# Substitutions at the interface between an antibody Fv and a bacterial four-helix bundle protein

The surface covered by this antibody Fv lies on a bacterial four-helix bundle protein and consists of two short loops and the helix ends that flank them. One loop is glycine-rich, while the other carries an arginine and a serine. All structures and outcomes described here are computed predictions, and none has been tested experimentally.

Target sequence: MAGGKEAVTSLAGRTFEFALRTMKLYAFLEKRSGAERVIGKQLLRSGTSIGANVEEAQGGQSRADFVAKYGIALKEARETCYWLRLLGESGLVGRSRLETLLQEASEIAKILAASILTAKGRTVAGKAQRRKGNT

Starting design: VH: QVQLQESGPGLVKPSQTLSLTCSFSGFSPSPPFFSMGWIRQPSGKGLEWLAYILLTGVSFYNPSLKSRLTISKDTSKNQVSLKITSVTAADTAVYFCARIENSAFDYWGQGTLVTVSS VL: DIQMTQSTSSLSASVGDRVTITCRASQRIGDDLAWYQQKPGKAVKLLIYYTSELESGVPSRFSGSGSGTDYTLTISSLQQEDFATYFCQQNSDFTFTFGQGTKLEIK

Predicted complex (target, then binder):
């Protein structure tokens, strides 16, 4: 329970740092003139949007709004993972530039997914408890 | 340490299918970091890229040879293979496998000579 | 289809010389340009990737430069072990194309 609010605050800092690391990777990719540059633009958009949606969720008025914003952040995190895998698997960009960023994107996605399930369970449990009283 | 080793038939008759295998060690094809290719060199001539393959099995081919080439992998055996159909004397060459990183071939095998002769 | 041309097929030089090998693309390419060294009986060795990035373990006397269509490999002070054939290679549109090679020989 208390971890939910503290996790959101901690996650906001973590996703902000991830956005900064995405910007650093983009600075490298934009210097390329092949597919790396085009993929880099997509990566920048999706990678920075994760933290933007997490930040917006902190200002939300309801649990439903929180779940909706975290849902968007999760989609962006999964898209970011996709672009990072594409760059690595294609051989366009080497492991040293991608590995830790991909690992962090994957962990952020897992945290977002778990947070959504918890918020839905708490929302559903709250409604069920109100309806049943003691079940 | 990365090591790559090609194996092939040495001699192939015209019109047959040439099959090559590359065994690799010193790295694991862990997601997402796997890309391997084949390059050949006819005697006294330059290097010609043939094909490369990704971890997913998605493959890319030299357009001038595409209809005759098939690249495949068996990552459980640390192997990448190449088939070239309908070979002729023009396919006589040393065949190399190589790992792809940073849009370059960072480690190469020693190569295996294949001669197409009747 | 992009062609890479190394206009000089062989080049003679002495130990200690500064040597420049050139490579020209048939159209503008990105900086996904690499240089390789090949010696008889030895595995082909990557020297430079991304036009100017030195591969790990390659001596600092090797450097690369260029953009657009014109690219160069420079050896600042030639050593005995540098006599070899050098190839450029580009990667674009999911394909690789090599130059014909430049053989560097002892003068």
């Amino acid at each position: 329970m208390a971890g939910g609010k503290e996790a959101v605050t901690s996650l906001a800092g973590r996703t902000f740092e991830f956005a900064l690391r995405t910007m650093k990777l983009y600075a490298f990719l934009e210097k390329r003139s092949g597919a790396e540059r085009v993929i880099g633009k997509q990566l920048l958009r999706s990678g920075t949007s994760i933290g933007a949606n997490v930040e917006e969720a902190q200002g939300g008025q309801s649990r439903a709004d929180f779940v909706a914003k975290y849902g968007i952040a999760l989609k962006e995190a999964r898209e970011t993972c996709y672009w990072l895998r594409l760059l690595g698997e294609s051989g366009l960009v080497g492991r040293s530039r991608l590995e830790t960023l991909l690992q962090e994107a994957s962990e952020i996605a897992k945290i977002l997914a778990a947070s959504i399930l918890t918020a839905k369970g708490r929302t559903v449990a709250g409604k069920a408890q109100r309806r049943k009283g003691n079940t | 340490q990365v090591q790559l080793q090609e194996s092939g038939p040495g001699l192939v008759k015209p019109s047959q299918t040439l099959s090559l295998t590359c065994s690799f060690s010193g790295f694991s094809p862990s997601p997402p970091f796997f890309s391997m290719g084949w390059i050949r060199q006819p005697s006294g001539k330059g290097l010609e890229w043939l094909a490369y393959i990704l971890l997913t099995g998605v493959s890319f081919y030299n357009p001038s040879l595409k209809s005759r080439l098939t690249i495949s992998k068996d990552t459980s055996k640390n192997q990448v293979s190449l088939k070239i159909t309908s070979v002729t004397a023009a396919d006589t060459a040393v065949y190399f496998c190589a790992r792809i990183e940073n849009s370059a071939f960072d480690y190469w095998g020693q190569g295996t000579l294949v001669t197409v002769s009747s | 289809d992009i062609q890479m041309t190394q206009s000089t097929s062989s080049l003679s030089a002495s130990v200690g010389d500064r040597v420049t090998i050139t490579c020209r693309a048939s159209q503008r390419i990105g900086d996904d340009l690499a240089w390789y060294q090949q010696k008889p009986g030895k595995a082909v060795k990557l020297l430079i990737y991304y036009t100017s990035e030195l591969e790990s373990g390659v001596p600092s006397r090797f450097s690369g430069s260029g953009s657009g269509t014109d690219y160069t490999l420079t050896i600042s002070s030639l050593q005995q072990e540098d006599f070899a054939t050098y190839f450029c290679q580009q990667n674009s549109d999911f394909t690789f194309t090599f130059g014909q090679g430049t053989k560097l020989e002892i003068k």

Binder residues carry the prefix H: for the heavy chain or L: for the light chain, and target residues carry none. Numbering is sequential along each chain and follows no antibody convention. Each mutant is compared with the parent sequence, meaning the best design up to that point.

## 1. H:P32R with L:D32N

H:P32, in CDR-H1, rests against R85, E89 and L102 and shares a backbone hydrogen bond with E89. L:D32, in CDR-L1, lies near the similarly charged E36. The affinity of the H:P32R, L:D32N mutant is estimated to be lower than that of the parent sequence.

The mutant cannot be placed reliably on the target, so its contacts offer no explanation, and neither substitution can be singled out. The starting design is retained.

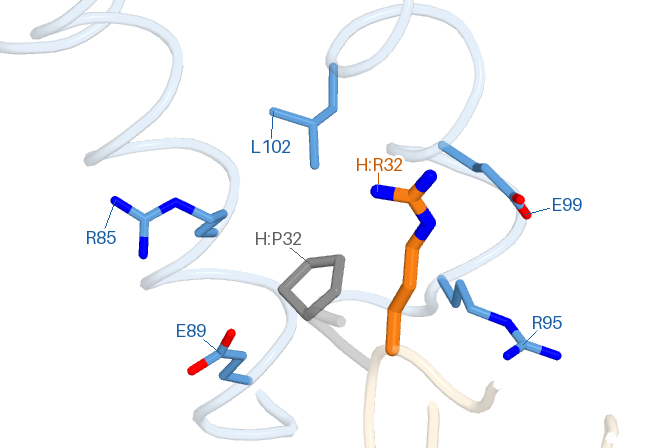
H:P32R is shown with R85, E89, R95, E99 and L102, with the old side chain in gray, the new one in orange and target residues in blue. Only one of the repeated predictions is pictured each time, with dashes for its possible hydrogen bonds; some don't hold up in repeat predictions, and the text doesn't count them.

## 2. H:L54T

H:L54T places a small polar residue in CDR-H2, where leucine lies against E89 and S90. On evaluation, this mutant is predicted to bind far more strongly than the parent sequence.

Threonine stays in contact with E89 and now hydrogen bonds to it. H:S35 and H:Y52 gain bonds to the backbone of E89 and S90, respectively, while those from H:P32 to E89 and L:G30 to S33 disappear. A hydroxyl probably suits the glutamate better than a hydrocarbon does, and the smaller side chain may let its neighbours approach. H:L54T is carried forward.

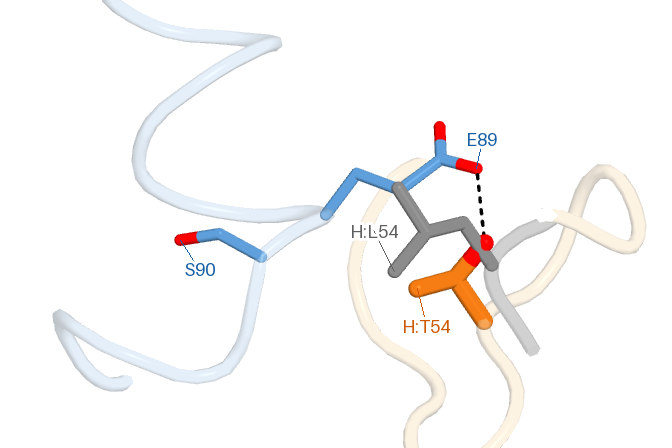
H:L54T is shown beside E89 and S90.

## 3. H:N102D

H:N102, in CDR-H3, hydrogen bonds to the backbone of G91 and G94 in the glycine-rich loop. In a word, the predicted binding of H:N102D is worse.

Aspartate keeps the G94 bond and forms a salt bridge with R97, and other binder residues gain contacts with L92. However, the G91 bond is lost, and H:P32 leaves R85, E89 and L102. The new charge pair may pull the binder into a position that costs it CDR-H1 packing. Asparagine is retained.

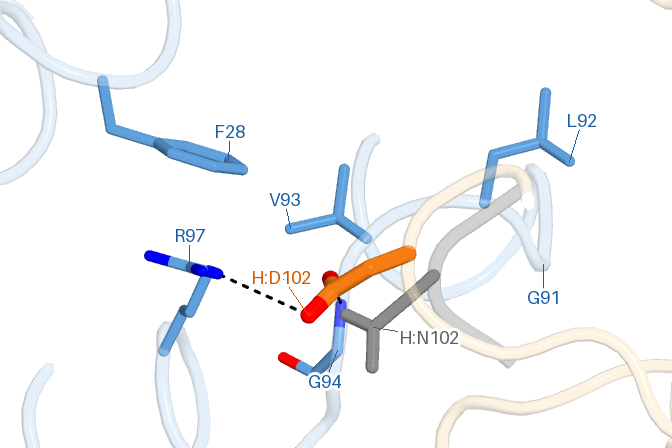
H:N102D is shown with F28, R97 and the loop from G91 to G94.

## 4. L:D32N

L:D32N, now made alone, removes the negative charge that sits near E36. In the prediction, this mutant seems to bind about as strongly as the parent sequence.

Asparagine hydrogen bonds to S33 and E36, the L:I29 backbone bonds to S33, and L:D31 meets K31. Meanwhile, H:N102 loses its backbone bond with G91, which may offset these gains. The parent sequence is unchanged.

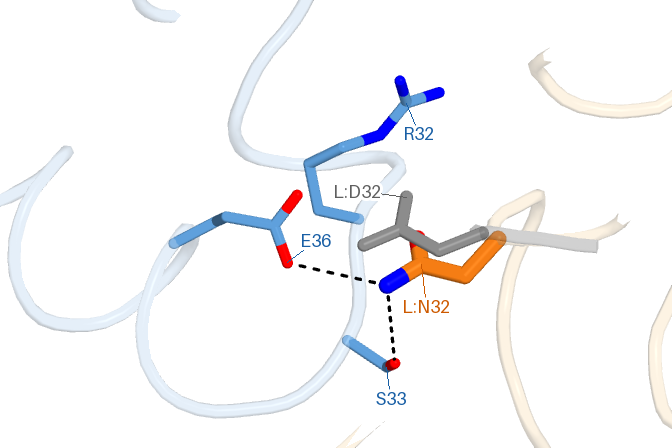
L:D32N is shown with R32, S33 and E36.

## 5. H:S30D

H:S30, in CDR-H1, only grazes R95 and E99. The substitution H:S30D is predicted to be strongly unfavorable for binding.

Aspartate finds no stable partner, and H:P32 loses R85, E89 and L102, although H:S35 reaches G91 and H:Y52 reaches L92. Repulsion from E99 or an altered loop shape could account for the rearrangement. Serine is retained.

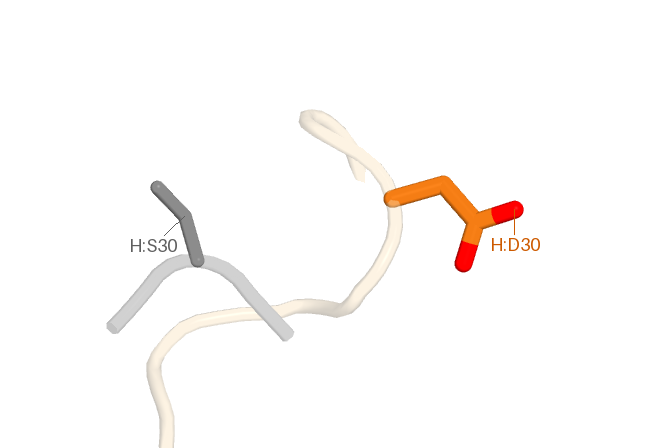
H:S30D is shown with the old binder laid onto the new pose and no target residue close enough to draw.

## 6. H:P32Y with H:N102D

H:P32Y replaces the proline nestled among R85, G88, E89 and L102, while H:N102D replaces the asparagine bonded to G91 and G94. In predicted binding, the advantage goes to the parent sequence by a wide margin.

Tyrosine lies against a shifted patch made of E99, L102 and Q103, and aspartate again pairs with R97. The H:S35 bond to E89 and the H:I100 contact with G91 are lost. Because H:N102D alone costs less, tyrosine probably adds to the penalty, perhaps by being too large for the proline's site. Neither substitution is kept.

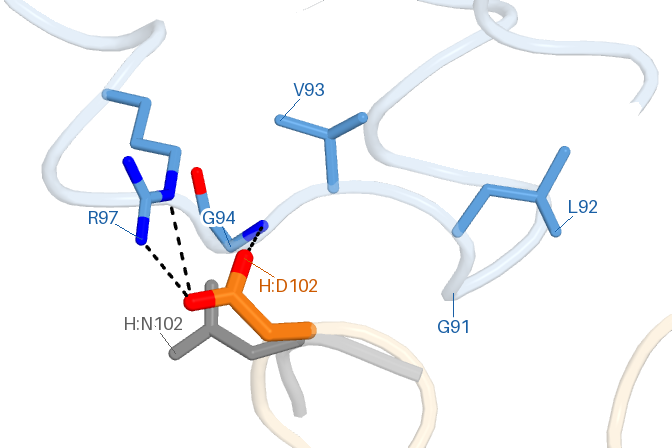
H:N102D is shown with G91, L92, V93, G94 and R97.

## 7. H:S103G with L:D32N

H:S103G removes the side chain of a CDR-H3 serine that bonds to the backbone of G91 and L92, and L:D32N again neutralizes the charge near E36. This mutant's affinity is estimated to be higher than that of the parent sequence.

Glycine makes backbone-to-backbone hydrogen bonds with G91 and L92, although H:N102 loses its bond with G91. L:N32 lies against R32 and bonds to S33 and E36, while L:I29 and L:D31 add contacts along K31 to S33.

Since L:D32N alone is neutral, the gain appears to require H:S103G, either by itself or in cooperation with the asparagine. Glycine's small size and flexibility may help the backbones pair. Both substitutions join H:L54T in the parent sequence.

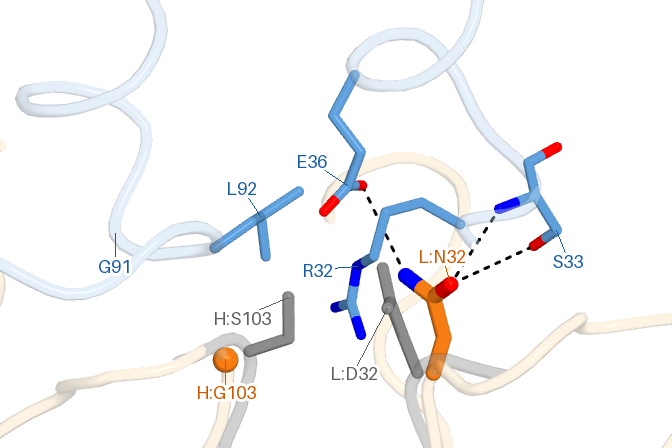
L:D32N and H:S103G are shown with R32, S33, E36, G91 and L92.

## 8. L:N32T with L:E53D

L:N32T replaces the asparagine that engages R32, S33 and E36, and L:E53D shortens a CDR-L2 glutamate in marginal contact with R97. When modelled, this mutant binds far more weakly than the parent sequence.

L:D53 gains a salt bridge with R97, but L:T32 merely brushes R32. L:I29 loses its bond to S33, and L:D31 loses its packing and backbone bond with R32. The short, branched threonine probably cannot sustain the CDR-L1 network, though neither substitution is tested alone. Both are set aside.

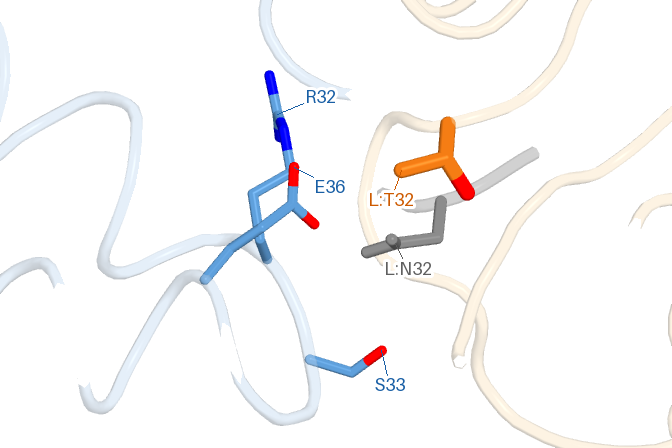
L:N32T is shown beside R32, S33 and E36.

## 9. H:P32R

H:P32R, this time alone, replaces the proline seated against R85, G88, E89 and L102. Summed up briefly, its predicted binding is much worse.

Arginine makes no lasting contact, and the adjacent H:F33 loses G88, R95 and L98. Together with the tyrosine mutant, this suggests that the compact, rigid proline both fits the site and positions the phenylalanine. Proline is retained.

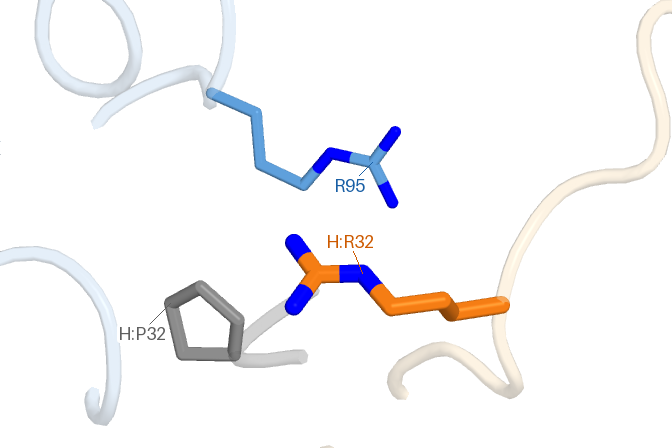
H:P32R is shown with R95, with the old binder laid onto the new pose.

## 10. L:D31E with L:S92T

L:D31E lengthens an aspartate that lies against K31 and R32, bonds to both through its backbone and forms a salt bridge with R32. L:S92T adds a methyl group to a CDR-L3 serine bonded to S33. The modelled mutant appears to bind about as strongly as the parent sequence.

Threonine preserves the S33 bond. Glutamate has only slight contact with R32, but L:N32 gains a hydrogen bond to that arginine, which may compensate. The salt bridge thus seems dispensable here, at least with a negative charge still nearby. Neither substitution is adopted.

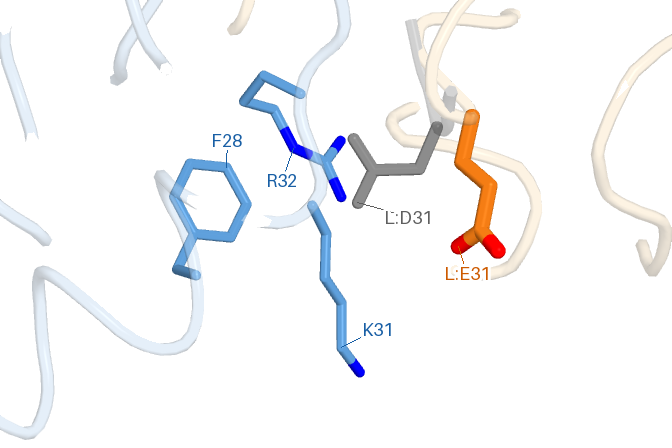
L:D31E is shown with F28, K31 and R32.

## 11. H:S30Q

In the current parent sequence, H:S30 hydrogen bonds to R95. H:S30Q is predicted to be neutral for binding.

Glutamine only skims R95, and L:D31 loses its packing against R32. The serine's bond therefore seems to contribute little. The earlier penalty for aspartate may reflect charge more than size, although it arises in a different parent sequence. Serine stays.

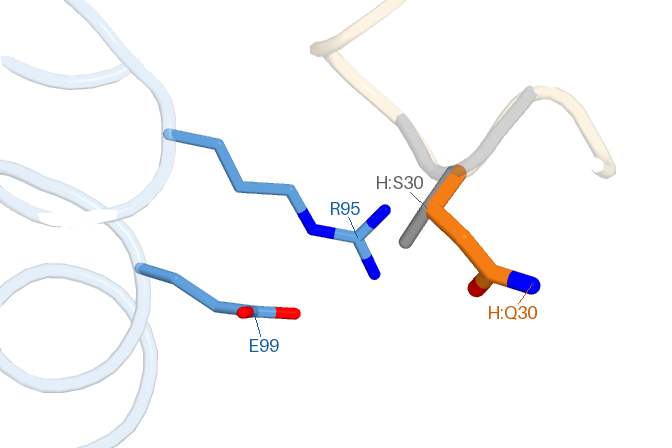
H:S30Q is shown with R95 and E99.

## 12. L:D31Y

L:D31Y puts an aromatic ring in place of the aspartate that contacts K31 and pairs with R32. Between mutant and parent sequence, the computed binding advantage lies heavily with the parent.

Tyrosine keeps the K31 contacts but none with R32. L:N32 again gains a bond to R32, while H:S35 loses its bond to E89. Since glutamate also gives up the salt bridge without apparent cost, the likelier cause is the loss of negative charge beside K31 and R32, or the bulk of the ring. Aspartate is retained.

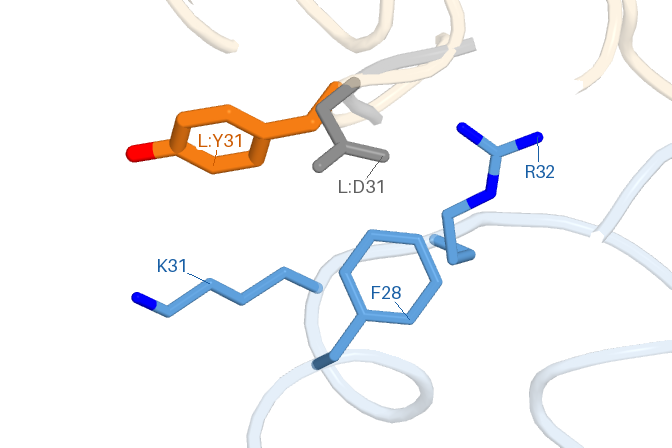
L:D31Y is shown with F28, K31 and R32.

## 13. H:T56R

H:T56R replaces a CDR-H2 threonine that touches E89 and hydrogen bonds to it through both side chain and backbone. The mutant's affinity is estimated to be close to that of the parent sequence.

Arginine keeps the backbone bond and the packing but loses the side-chain bond and sits near the positive R85. H:S35 also loses its bond to E89. The contacts do not readily explain why this costs so little. The parent sequence is unchanged.

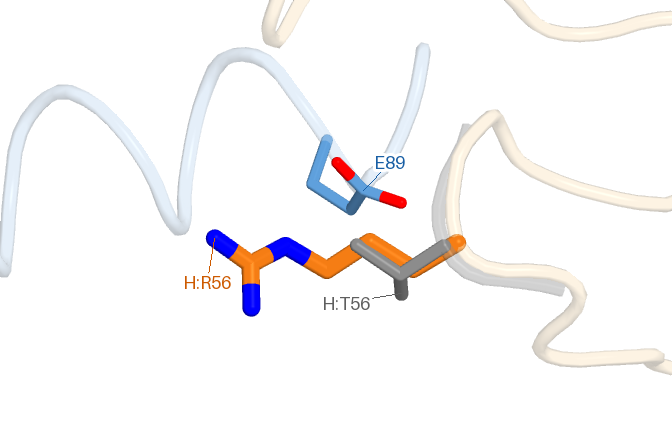
H:T56R is shown beside E89.

## 14. L:D31Y with L:F94L

L:D31Y again replaces the aspartate facing K31 and R32, while L:F94L shrinks a CDR-L3 residue that covers A35 and L92. On evaluation, this mutant is expected to bind far more weakly than the parent sequence.

Tyrosine only rests against K31, and leucine keeps L92 but no longer reaches A35. L:D31Y alone carries a large penalty and could account for the result, so the effect of L:F94L remains unresolved. Neither is kept.

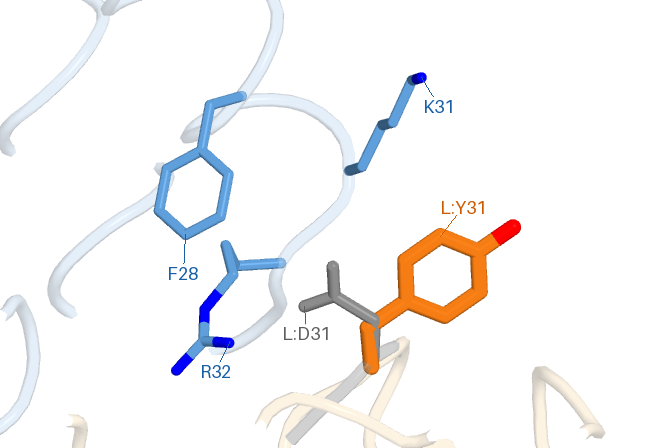
L:D31Y is shown next to F28, K31 and R32.

## The resulting design and the preferences of the target

The best design overall is mutant 7, which carries H:L54T, H:S103G and L:D32N. It is predicted to bind far better than the starting design, and its interface is modelled with confidence.

Final design: VH: QVQLQESGPGLVKPSQTLSLTCSFSGFSPSPPFFSMGWIRQPSGKGLEWLAYITLTGVSFYNPSLKSRLTISKDTSKNQVSLKITSVTAADTAVYFCARIENGAFDYWGQGTLVTVSS VL: DIQMTQSTSSLSASVGDRVTITCRASQRIGDNLAWYQQKPGKAVKLLIYYTSELESGVPSRFSGSGSGTDYTLTISSLQQEDFATYFCQQNSDFTFTFGQGTKLEIK

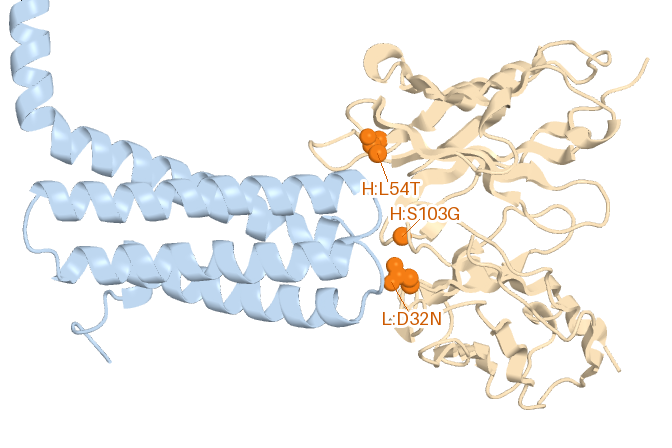
The whole final complex is shown with the target in pale blue, the binder in pale orange and the side chains that differ from the start as orange spheres.

On the heavy-chain side, the predictions favor compact residues around the glycine-rich loop and its flanking helices. A small hydrogen bond donor at H:54, threonine, suits E89 and gives the largest gain. Glycine at H:103 pairs with the backbone of G91 and L92 and is favored in combination with L:N32. Proline at H:32 and the aromatic H:F33 supply packing against the helices, and the neutral asparagine at H:102 is preferred to aspartate.

On the light-chain side, the predictions favor an acidic residue at L:31, beside K31 and R32, and a neutral amide at L:32 that can bond to S33 and E36. L:Y50 and L:F94 provide aromatic contacts, though neither is varied alone.

Glutamine at H:30, arginine at H:56 and the pairing of L:E31 with L:T92 are tolerated without predicted benefit. The changes to avoid are large side chains at H:32, aspartate at H:30 or H:102, tyrosine at L:31 and probably threonine at L:32. Every mutant that gains a salt bridge to R97 also loses contacts elsewhere and fares worse, so the predictions favor preserving the existing packing and backbone hydrogen bonds over adding that charge pair.